# Replacing side chains in a nanobody designed for an ABM domain-containing protein

The target was an ABM domain-containing protein from Rhodobacterales: MAQMMNCIKFKPKAGSHDALYKAIAIYLRDYPLPETVRLSAHDIGDGEHALIGFWGDLEDLADVLSNRIDNRFSDVIKPFVTPYPSGDEFQSFSGPGIDYNAFLESDD

The starting nanobody, numbered sequentially along its chain, was: QVQLQESGGGLVQPGGSLRLSCAASGDISRLEIQGWYRQSPGKQRELVATIFRSGYIYHVYSVKGRFTISRENAKNAWYLQMNSLKPEDTGVYYCHAYKSIFGHSWGQGTQVTVSS

Predicted structure:
């Protein structure tokens, strides 16, 4: 099973950068992910930032989810972000990795 | 948060079949993953099967070929068809709604017992 990726994106309010990331840092300190999970924040342009994480595979992600009971991230970031038109404080996407090099081996 | 309720659990003999259903209180089409997990007494909750928003399906090795996850977005529901049941499949089965690592919900669980 290929590596799992999870990404959330959000729109920080002007002037809220330091307060937003302090709140995120406190939240992740209080509700830590396993040390094997790398989570990083990135400015992705057009007023959006992304918080991105990688797991070994889907079963590794599932183990993290099995032990995680907190759903308060939206409340944590709400003061510091402009919601999307849907009303959501963040949008998300996830998916398994694709090993594109495997397609070299499938032909000839 | 989407609220979830499982149904369809019960007592069945080895080799039998059960169909689990998960009913969601809201629109599931925006969830990234719908899943089924199970928990045996004294063990950690473990993954059984998932279906992604894209339609990608994953079954763990121990159930592949015997269990089938499916989804009906219009009914805000997903299912687990469980065939060729074995005593080791006994446990509490939970449906799981995943939007992100910071936004996911569990059902209350439904007992599945495979015993002669």
């Amino acid at each position: 099973m290929a590596q799992m990726m999870n990404c959330i994106k959000f729109k920080p309010k002007a002037g809220s950068h330091d307060a937003l990331y302090k709140a995120i840092a406190i939240y992740l300190r209080d509700y830590p992910l396993p040390e094997t999970v790398r989570l990083s924040a990135h400015d992705i342009g057009d007023g959006e930032h992304a918080l991105i994480g990688f797991w070994g595979d889907l079963e590794d992600l599932a183990d993290v989810l099995s032990n995680r009971i907190d759903n308060r991230f939206s409340d944590v970031i709400k003061p510091f972000v402009t919601p999307y038109p849907s009303g959501d404080e963040f949008q998300s996407f996830s998916g398994p990795g694709i090993d594109y090099n495997a397609f070299l081996e499938s032909d000839d | 948060q989407v609220q979830l309720q499982e149904s369809g659990g019960g007592l069945v003999q080895p080799g039998g079949s059960l169909r689990l259903s998960c009913a969601a209180s809201g629109d599931i089409s925006r969830l990234e993953i719908q899943g089924w997990y199970r928990q045996s007494p004294g063990k950690q909750r473990e993954l059984v099967a998932t279906i992604f928003r894209s339609g990608y399906i994953y079954h763990v090795y121990s159930v592949k070929g015997r269990f089938t996850i499916s989804r009906e977005n219009a009914k805000n529901a997903w299912y687990l068809q469980m065939n060729s049941l074995k005593p080791e499949d006994t446990g509490v089965y939970y449906c799981h709604a995943y939007k992100s690592i910071f936004g996911h919900s569990w059902g209350q669980g439904t007992q599945v017992t495979v015993s002669s």

All structures and binding outcomes below came from computation, and none was measured.

## p.Gln34Val

With p.Gln34Val, the predicted interaction was about the same. Neither side chain at this CDR1 position kept a steady contact with the target. The binder's Tyr98 lost its hydrogen bond to target Ser94, apparently at little cost. The starting design remained the current lead.

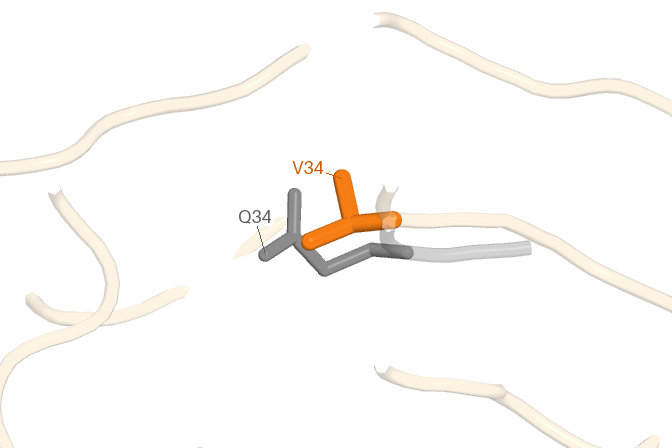
The p.Gln34Val site, with the old side chain gray and the new one orange; target residues, blue in these close-ups, were too distant to draw. In every panel, a dashed line is a polar contact in that particular model; the text follows the consensus of the predictions, so the two can differ.

## p.Phe52Trp and p.Phe102His

Together, p.Phe52Trp and p.Phe102His destabilized the modelled complex, and the mutant had no reliable placement on the target. In CDR2, Phe52 had rested against target Met4, Leu58 and Pro96. In CDR3, Phe102 had sat among target Ile8, Tyr27, Leu28 and Phe73. Tryptophan's bulk or histidine's polarity could have disturbed these hydrophobic patches.

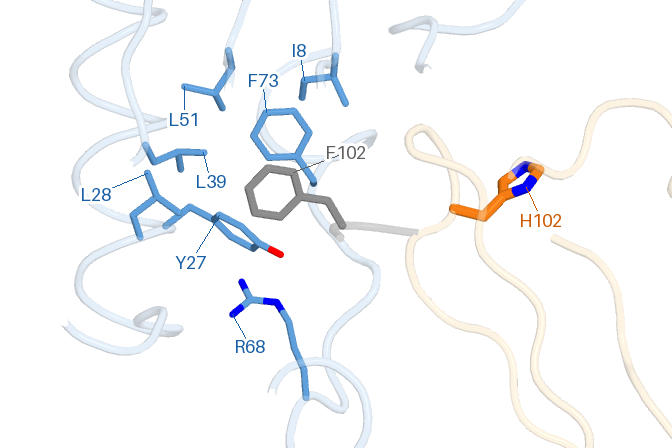
p.Phe102His, overlaid on the earlier pose, with target Ile8, Tyr27, Leu28 and Phe73.

## p.Tyr98Ile

Given p.Tyr98Ile, predicted binding dropped. The CDR3 tyrosine had hydrogen-bonded to target Asn6 and Ser94 while lying against Leu65, bridging strands and a helix. The mutant's pose was uncertain, but a short, branched side chain probably could not span that gap as a ring did.

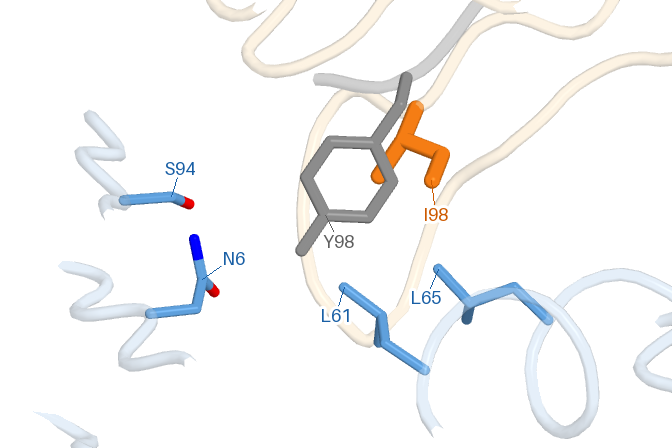
p.Tyr98Ile beside target Asn6, Leu61, Leu65 and Ser94.

## p.Ile101Pro

Swapping in p.Ile101Pro produced a weaker predicted binder with no dependable pose. In CDR3, Ile101 had touched target Asn6, Leu33 and Trp55. Proline has less hydrophobic reach, restricts the backbone and lacks an amide hydrogen, any of which might have mattered.

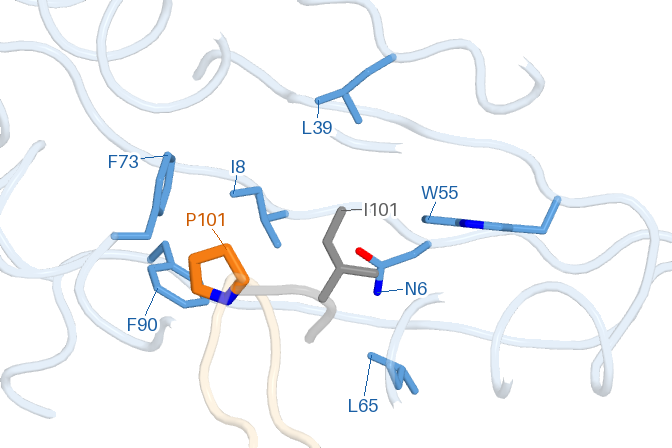
p.Ile101Pro, overlaid on the earlier pose, with target Asn6, Ile8, Trp55 and Phe73.

## p.Tyr58Met and p.Lys99Pro

The pair p.Tyr58Met and p.Lys99Pro made a worse binder in the prediction, and its placement was unresolved. In CDR2, Tyr58 had contacted target Met1, Leu58 and Glu59, hydrogen-bonding to the last. In CDR3, Lys99 had formed a salt bridge with target Asp88 and a backbone hydrogen bond to Ser92. Methionine lacks the hydroxyl and proline the charge, so either replacement could have been responsible.

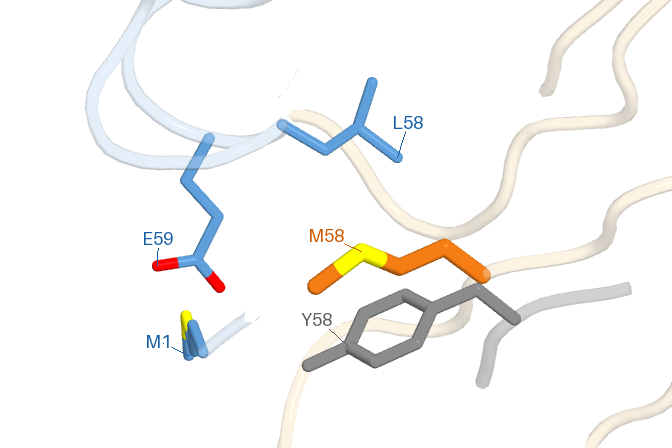
p.Tyr58Met beside target Met1, Leu58 and Glu59.

## p.Ser100Gln

Due to p.Ser100Gln, the computed interaction was severely undermined, and no credible pose emerged. This CDR3 serine had only grazed target Asn6, Ile8, Phe90 and Ser92. Light contact need not mean spare room, and glutamine was probably too large for the space between them.

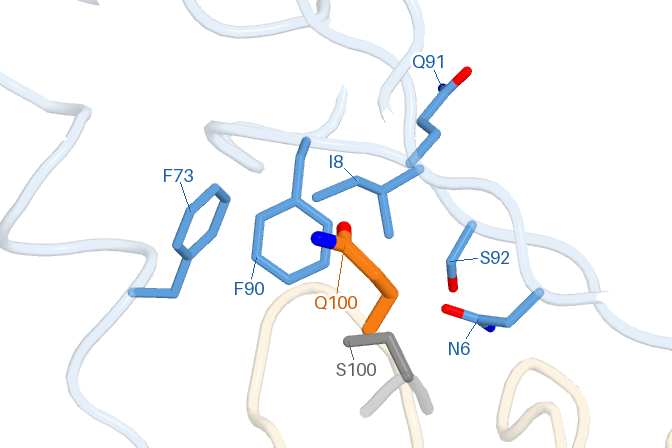
p.Ser100Gln, overlaid on the earlier pose, with target Asn6, Ile8, Phe90 and Ser92.

## p.Tyr56His and p.Phe102Tyr

Combining p.Tyr56His and p.Phe102Tyr destabilized the predicted complex and left its arrangement in doubt. In CDR2, Tyr56 had leaned on target Pro96, a nonpolar contact that histidine may have suited less. At binder position 102, tyrosine added a hydroxyl to a ring that had occupied largely hydrophobic surroundings. The two effects could not be separated.

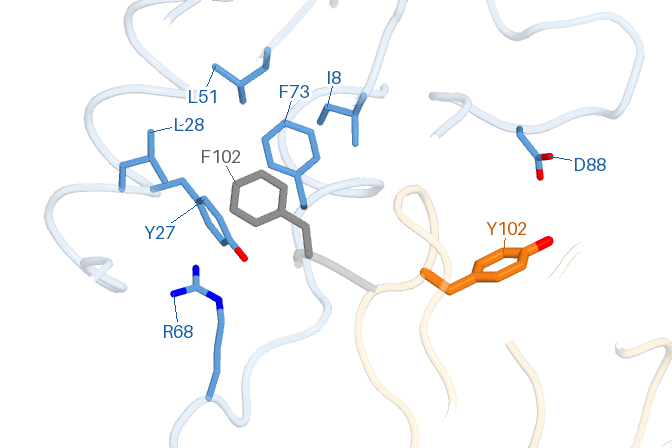
p.Phe102Tyr, overlaid on the earlier pose, with target Ile8, Tyr27, Leu28 and Phe73.

## p.Phe102Gln

With p.Phe102Gln alone, predicted binding fell, and the mutant could not be placed with confidence. This isolated the value of the binder's Phe102. A flexible, polar amide was presumably a poor substitute for a nonpolar ring against target Ile8, Tyr27, Leu28 and Phe73.

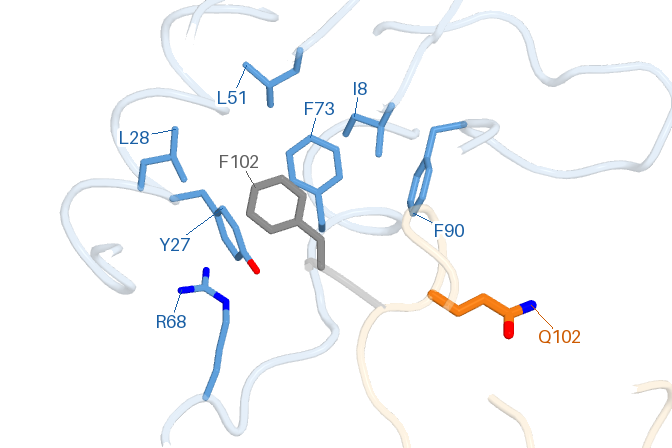
p.Phe102Gln, overlaid on the earlier pose, with target Ile8, Tyr27, Leu28 and Phe73.

## p.Phe52Tyr and p.Tyr56Phe

Swapping in p.Phe52Tyr and p.Tyr56Phe left a weaker predicted binder with an uncertain pose. In effect, a hydroxyl moved between two CDR2 rings that had both touched target Pro96. It may have been unwelcome at binder position 52, near target Met4 and Leu58, though neither replacement was tested alone.

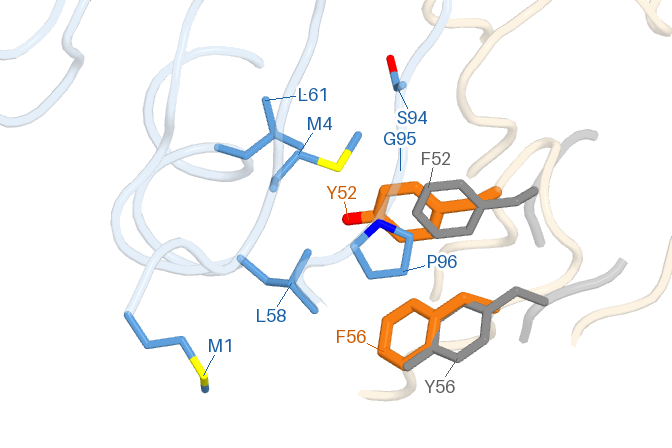
p.Phe52Tyr and p.Tyr56Phe beside target Met4, Leu58 and Pro96.

## p.Arg53Leu

For p.Arg53Leu, there was little change in predicted binding. The CDR2 arginine had just brushed target Ser92, and leucine made no lasting contact, so there seemed to be little to lose. The starting design, with its arginine, was still the current lead.

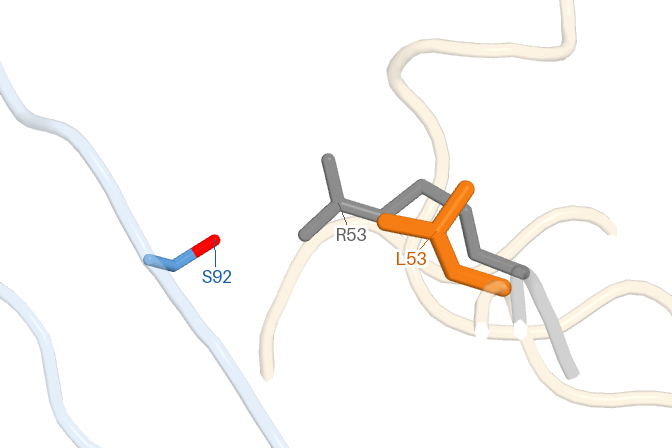
p.Arg53Leu near target Ser92.

## p.Tyr98Arg

Due to p.Tyr98Arg, the modelled interaction was weakened and the pose became unreliable. Arginine is long and can donate hydrogen bonds, but it brought a charge to where the tyrosine ring had met target Leu65. Alongside the isoleucine result, this suggested that the site preferred an aromatic surface.

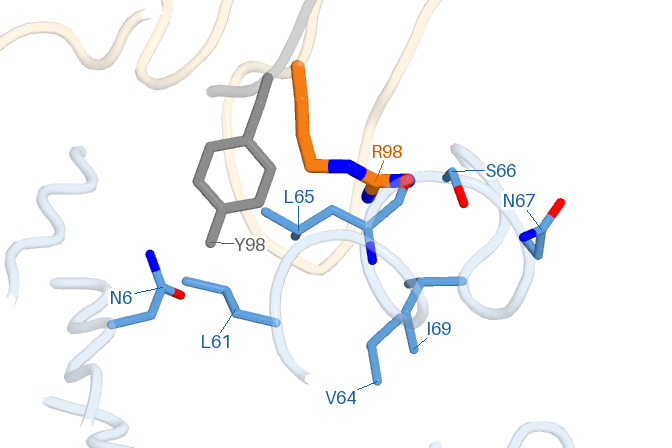
p.Tyr98Arg beside target Asn6, Leu61 and Leu65.

## p.Phe52Val and p.Phe102Gly

Together, p.Phe52Val and p.Phe102Gly destabilized the computed complex, with no trustworthy pose. Valine offered less surface to target Met4, Leu58 and Pro96, while glycine left no side chain for the patch around target Tyr27 and Phe73. Lost hydrophobic packing at either site was a plausible cause.

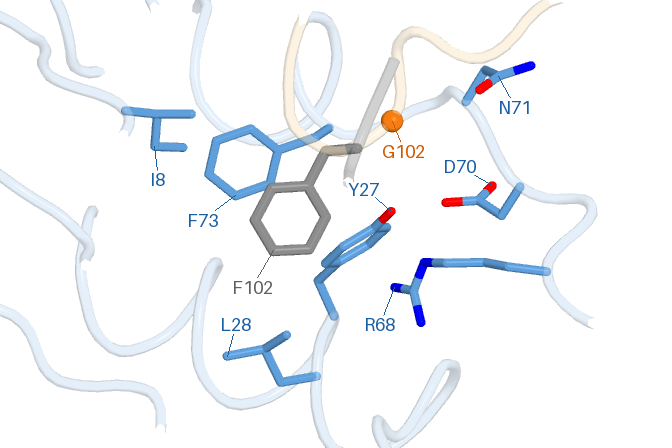
p.Phe102Gly, overlaid on the earlier pose, with target Ile8, Tyr27, Leu28 and Phe73.

## p.Tyr56Leu and p.Gly103Thr

Given p.Tyr56Leu and p.Gly103Thr, predicted binding rose. Leu56 kept the contact with target Pro96, so that contact did not require a ring. In CDR3, Gly103 had skimmed target Asn71, whereas Thr103 lightly touched Asp70 and Phe90. Elsewhere, the binder's Tyr58 stopped packing against target Glu59, and its Tyr98 lost the hydrogen bond to target Ser94.

These contacts did not explain the gain, and neither replacement could be credited alone. The mutant became the current lead.

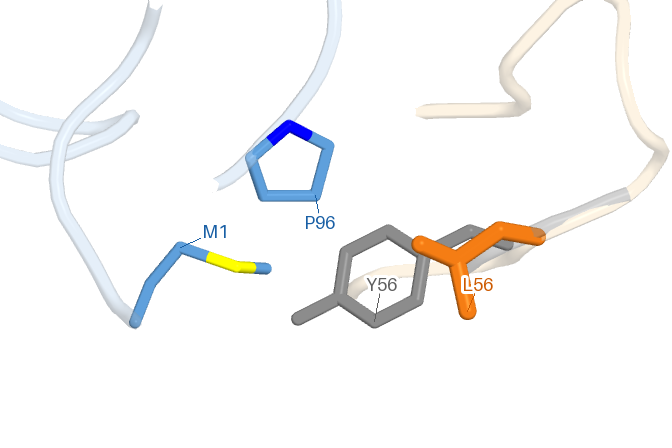
p.Tyr56Leu beside target Met1 and Pro96.

## p.Ile33Leu and p.Ser100Gly

Adding p.Ile33Leu and p.Ser100Gly to the current lead produced a much stronger predicted binder. In CDR1, the change to leucine traded a faint contact with target Met4 for faint ones with helix residues Leu58 and Leu61. Gly100 grazed only target Ile8, where serine had also brushed Asn6, Phe90 and Ser92.

The binder's Glu32 gained hydrogen bonds to target Ser92 and Ser94, and its Arg53 gained one to the Ser92 backbone. Meanwhile, binder His96 lost contact with target Leu65, and binder Ile101 with target Trp55 and Arg68. Removing the serine side chain may have let the binder settle against the target's strand, consistent with glutamine's poor showing there, but Leu33 could also have contributed. Both replacements were carried forward.

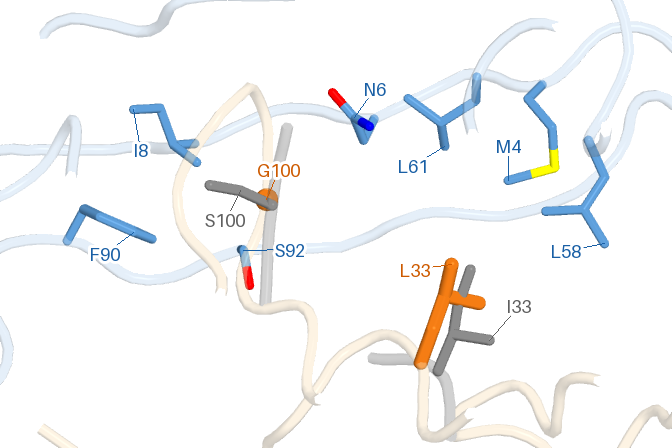
p.Ser100Gly and p.Ile33Leu among target Met4, Ile8, Leu58, Leu61 and Ser92.

## p.Ile101Val

With p.Ile101Val, the result was a far worse predicted binder. In the current lead, Ile101 made a backbone hydrogen bond to target Asn6 and nestled against Asn6, Ile8, Leu39, Leu51 and Phe73. Valine kept the hydrogen bond but packed only against Ile8 and Phe73.

The binder's Tyr98 also lost its hydrogen bond and packing with target Asn6, and its Phe102 lost target Leu28. Being one carbon shorter, valine apparently underfilled the pocket and unsettled its neighbors. Isoleucine stayed.

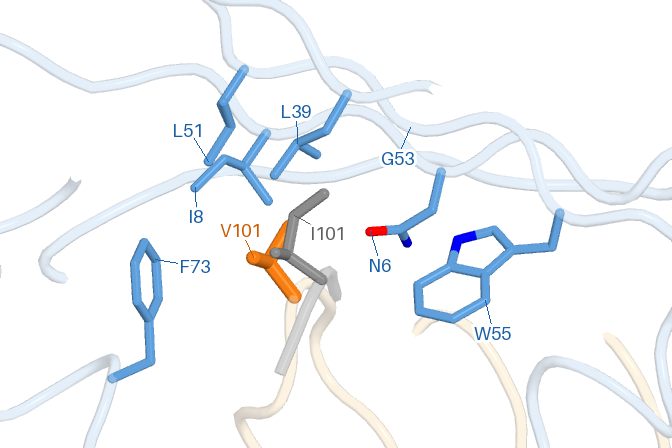
p.Ile101Val among target Asn6, Ile8, Leu39, Leu51 and Phe73.

## p.Tyr98Trp

Due to p.Tyr98Trp, the predicted interaction was reinforced. Tryptophan gave up tyrosine's hydrogen bond to target Asn6, but kept the packing against Asn6, Leu61 and Leu65 and extended it to Ser94. The binder's Ile101 regained target Trp55 and stopped packing against Asn6, while binder Val60 and Phe102 lost target Glu59 and Leu28, respectively.

A broad aromatic face seemed to matter more than the hydroxyl, which also fit the isoleucine and arginine results. This mutant became the current lead.

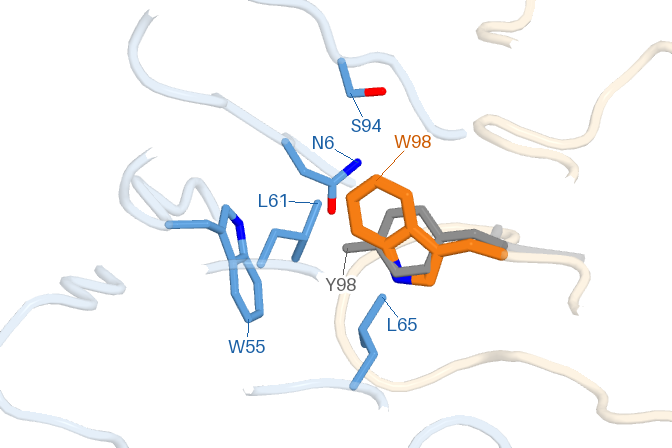
p.Tyr98Trp beside target Asn6, Leu61, Leu65 and Ser94.

## The final design and what the target wants

The best design carried p.Ile33Leu, p.Tyr56Leu, p.Tyr98Trp, p.Ser100Gly and p.Gly103Thr. It had a confidently modelled interface and far better predicted binding than the start.

Its sequence was: QVQLQESGGGLVQPGGSLRLSCAASGDISRLELQGWYRQSPGKQRELVATIFRSGLIYHVYSVKGRFTISRENAKNAWYLQMNSLKPEDTGVYYCHAWKGIFTHSWGQGTQVTVSS

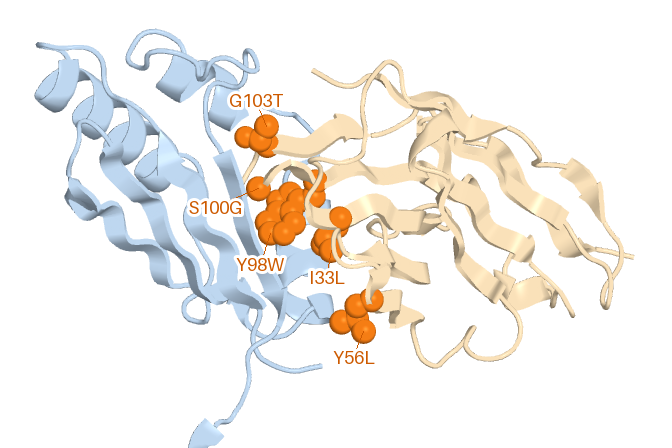
The final complex, with the target pale blue, the binder pale orange and the side chains that differ from the start as orange spheres.

The predictions favored a closely fitted, largely hydrophobic CDR3. Binder position 98 did best with a large aromatic spanning target Asn6, Leu61, Leu65 and Ser94. Position 100 favored very little bulk, and position 101 needed isoleucine's reach toward target Ile8, Leu51, Trp55 and Phe73. Position 102 favored phenylalanine, which ended up against target Tyr27, Leu33, Trp55 and Arg68.

Around that core, the binder's Phe52 covered target Met4, Leu58 and Pro96, and its Tyr58 hydrogen-bonded to target Glu59, though both were changed only in pairs. Binder Glu32 and Arg53 made hydrogen bonds along the target strand at Ser92 and Ser94, while binder Arg30 and Lys99 paired with target Asp88. Framework residues Tyr37, Leu47 and Trp106, which were never varied, lay against the target helix at Ala62 and Ser66.

The predictions argued against isoleucine or arginine at binder position 98, a long side chain at 100, valine or proline at 101, and a polar substitute such as glutamine at 102.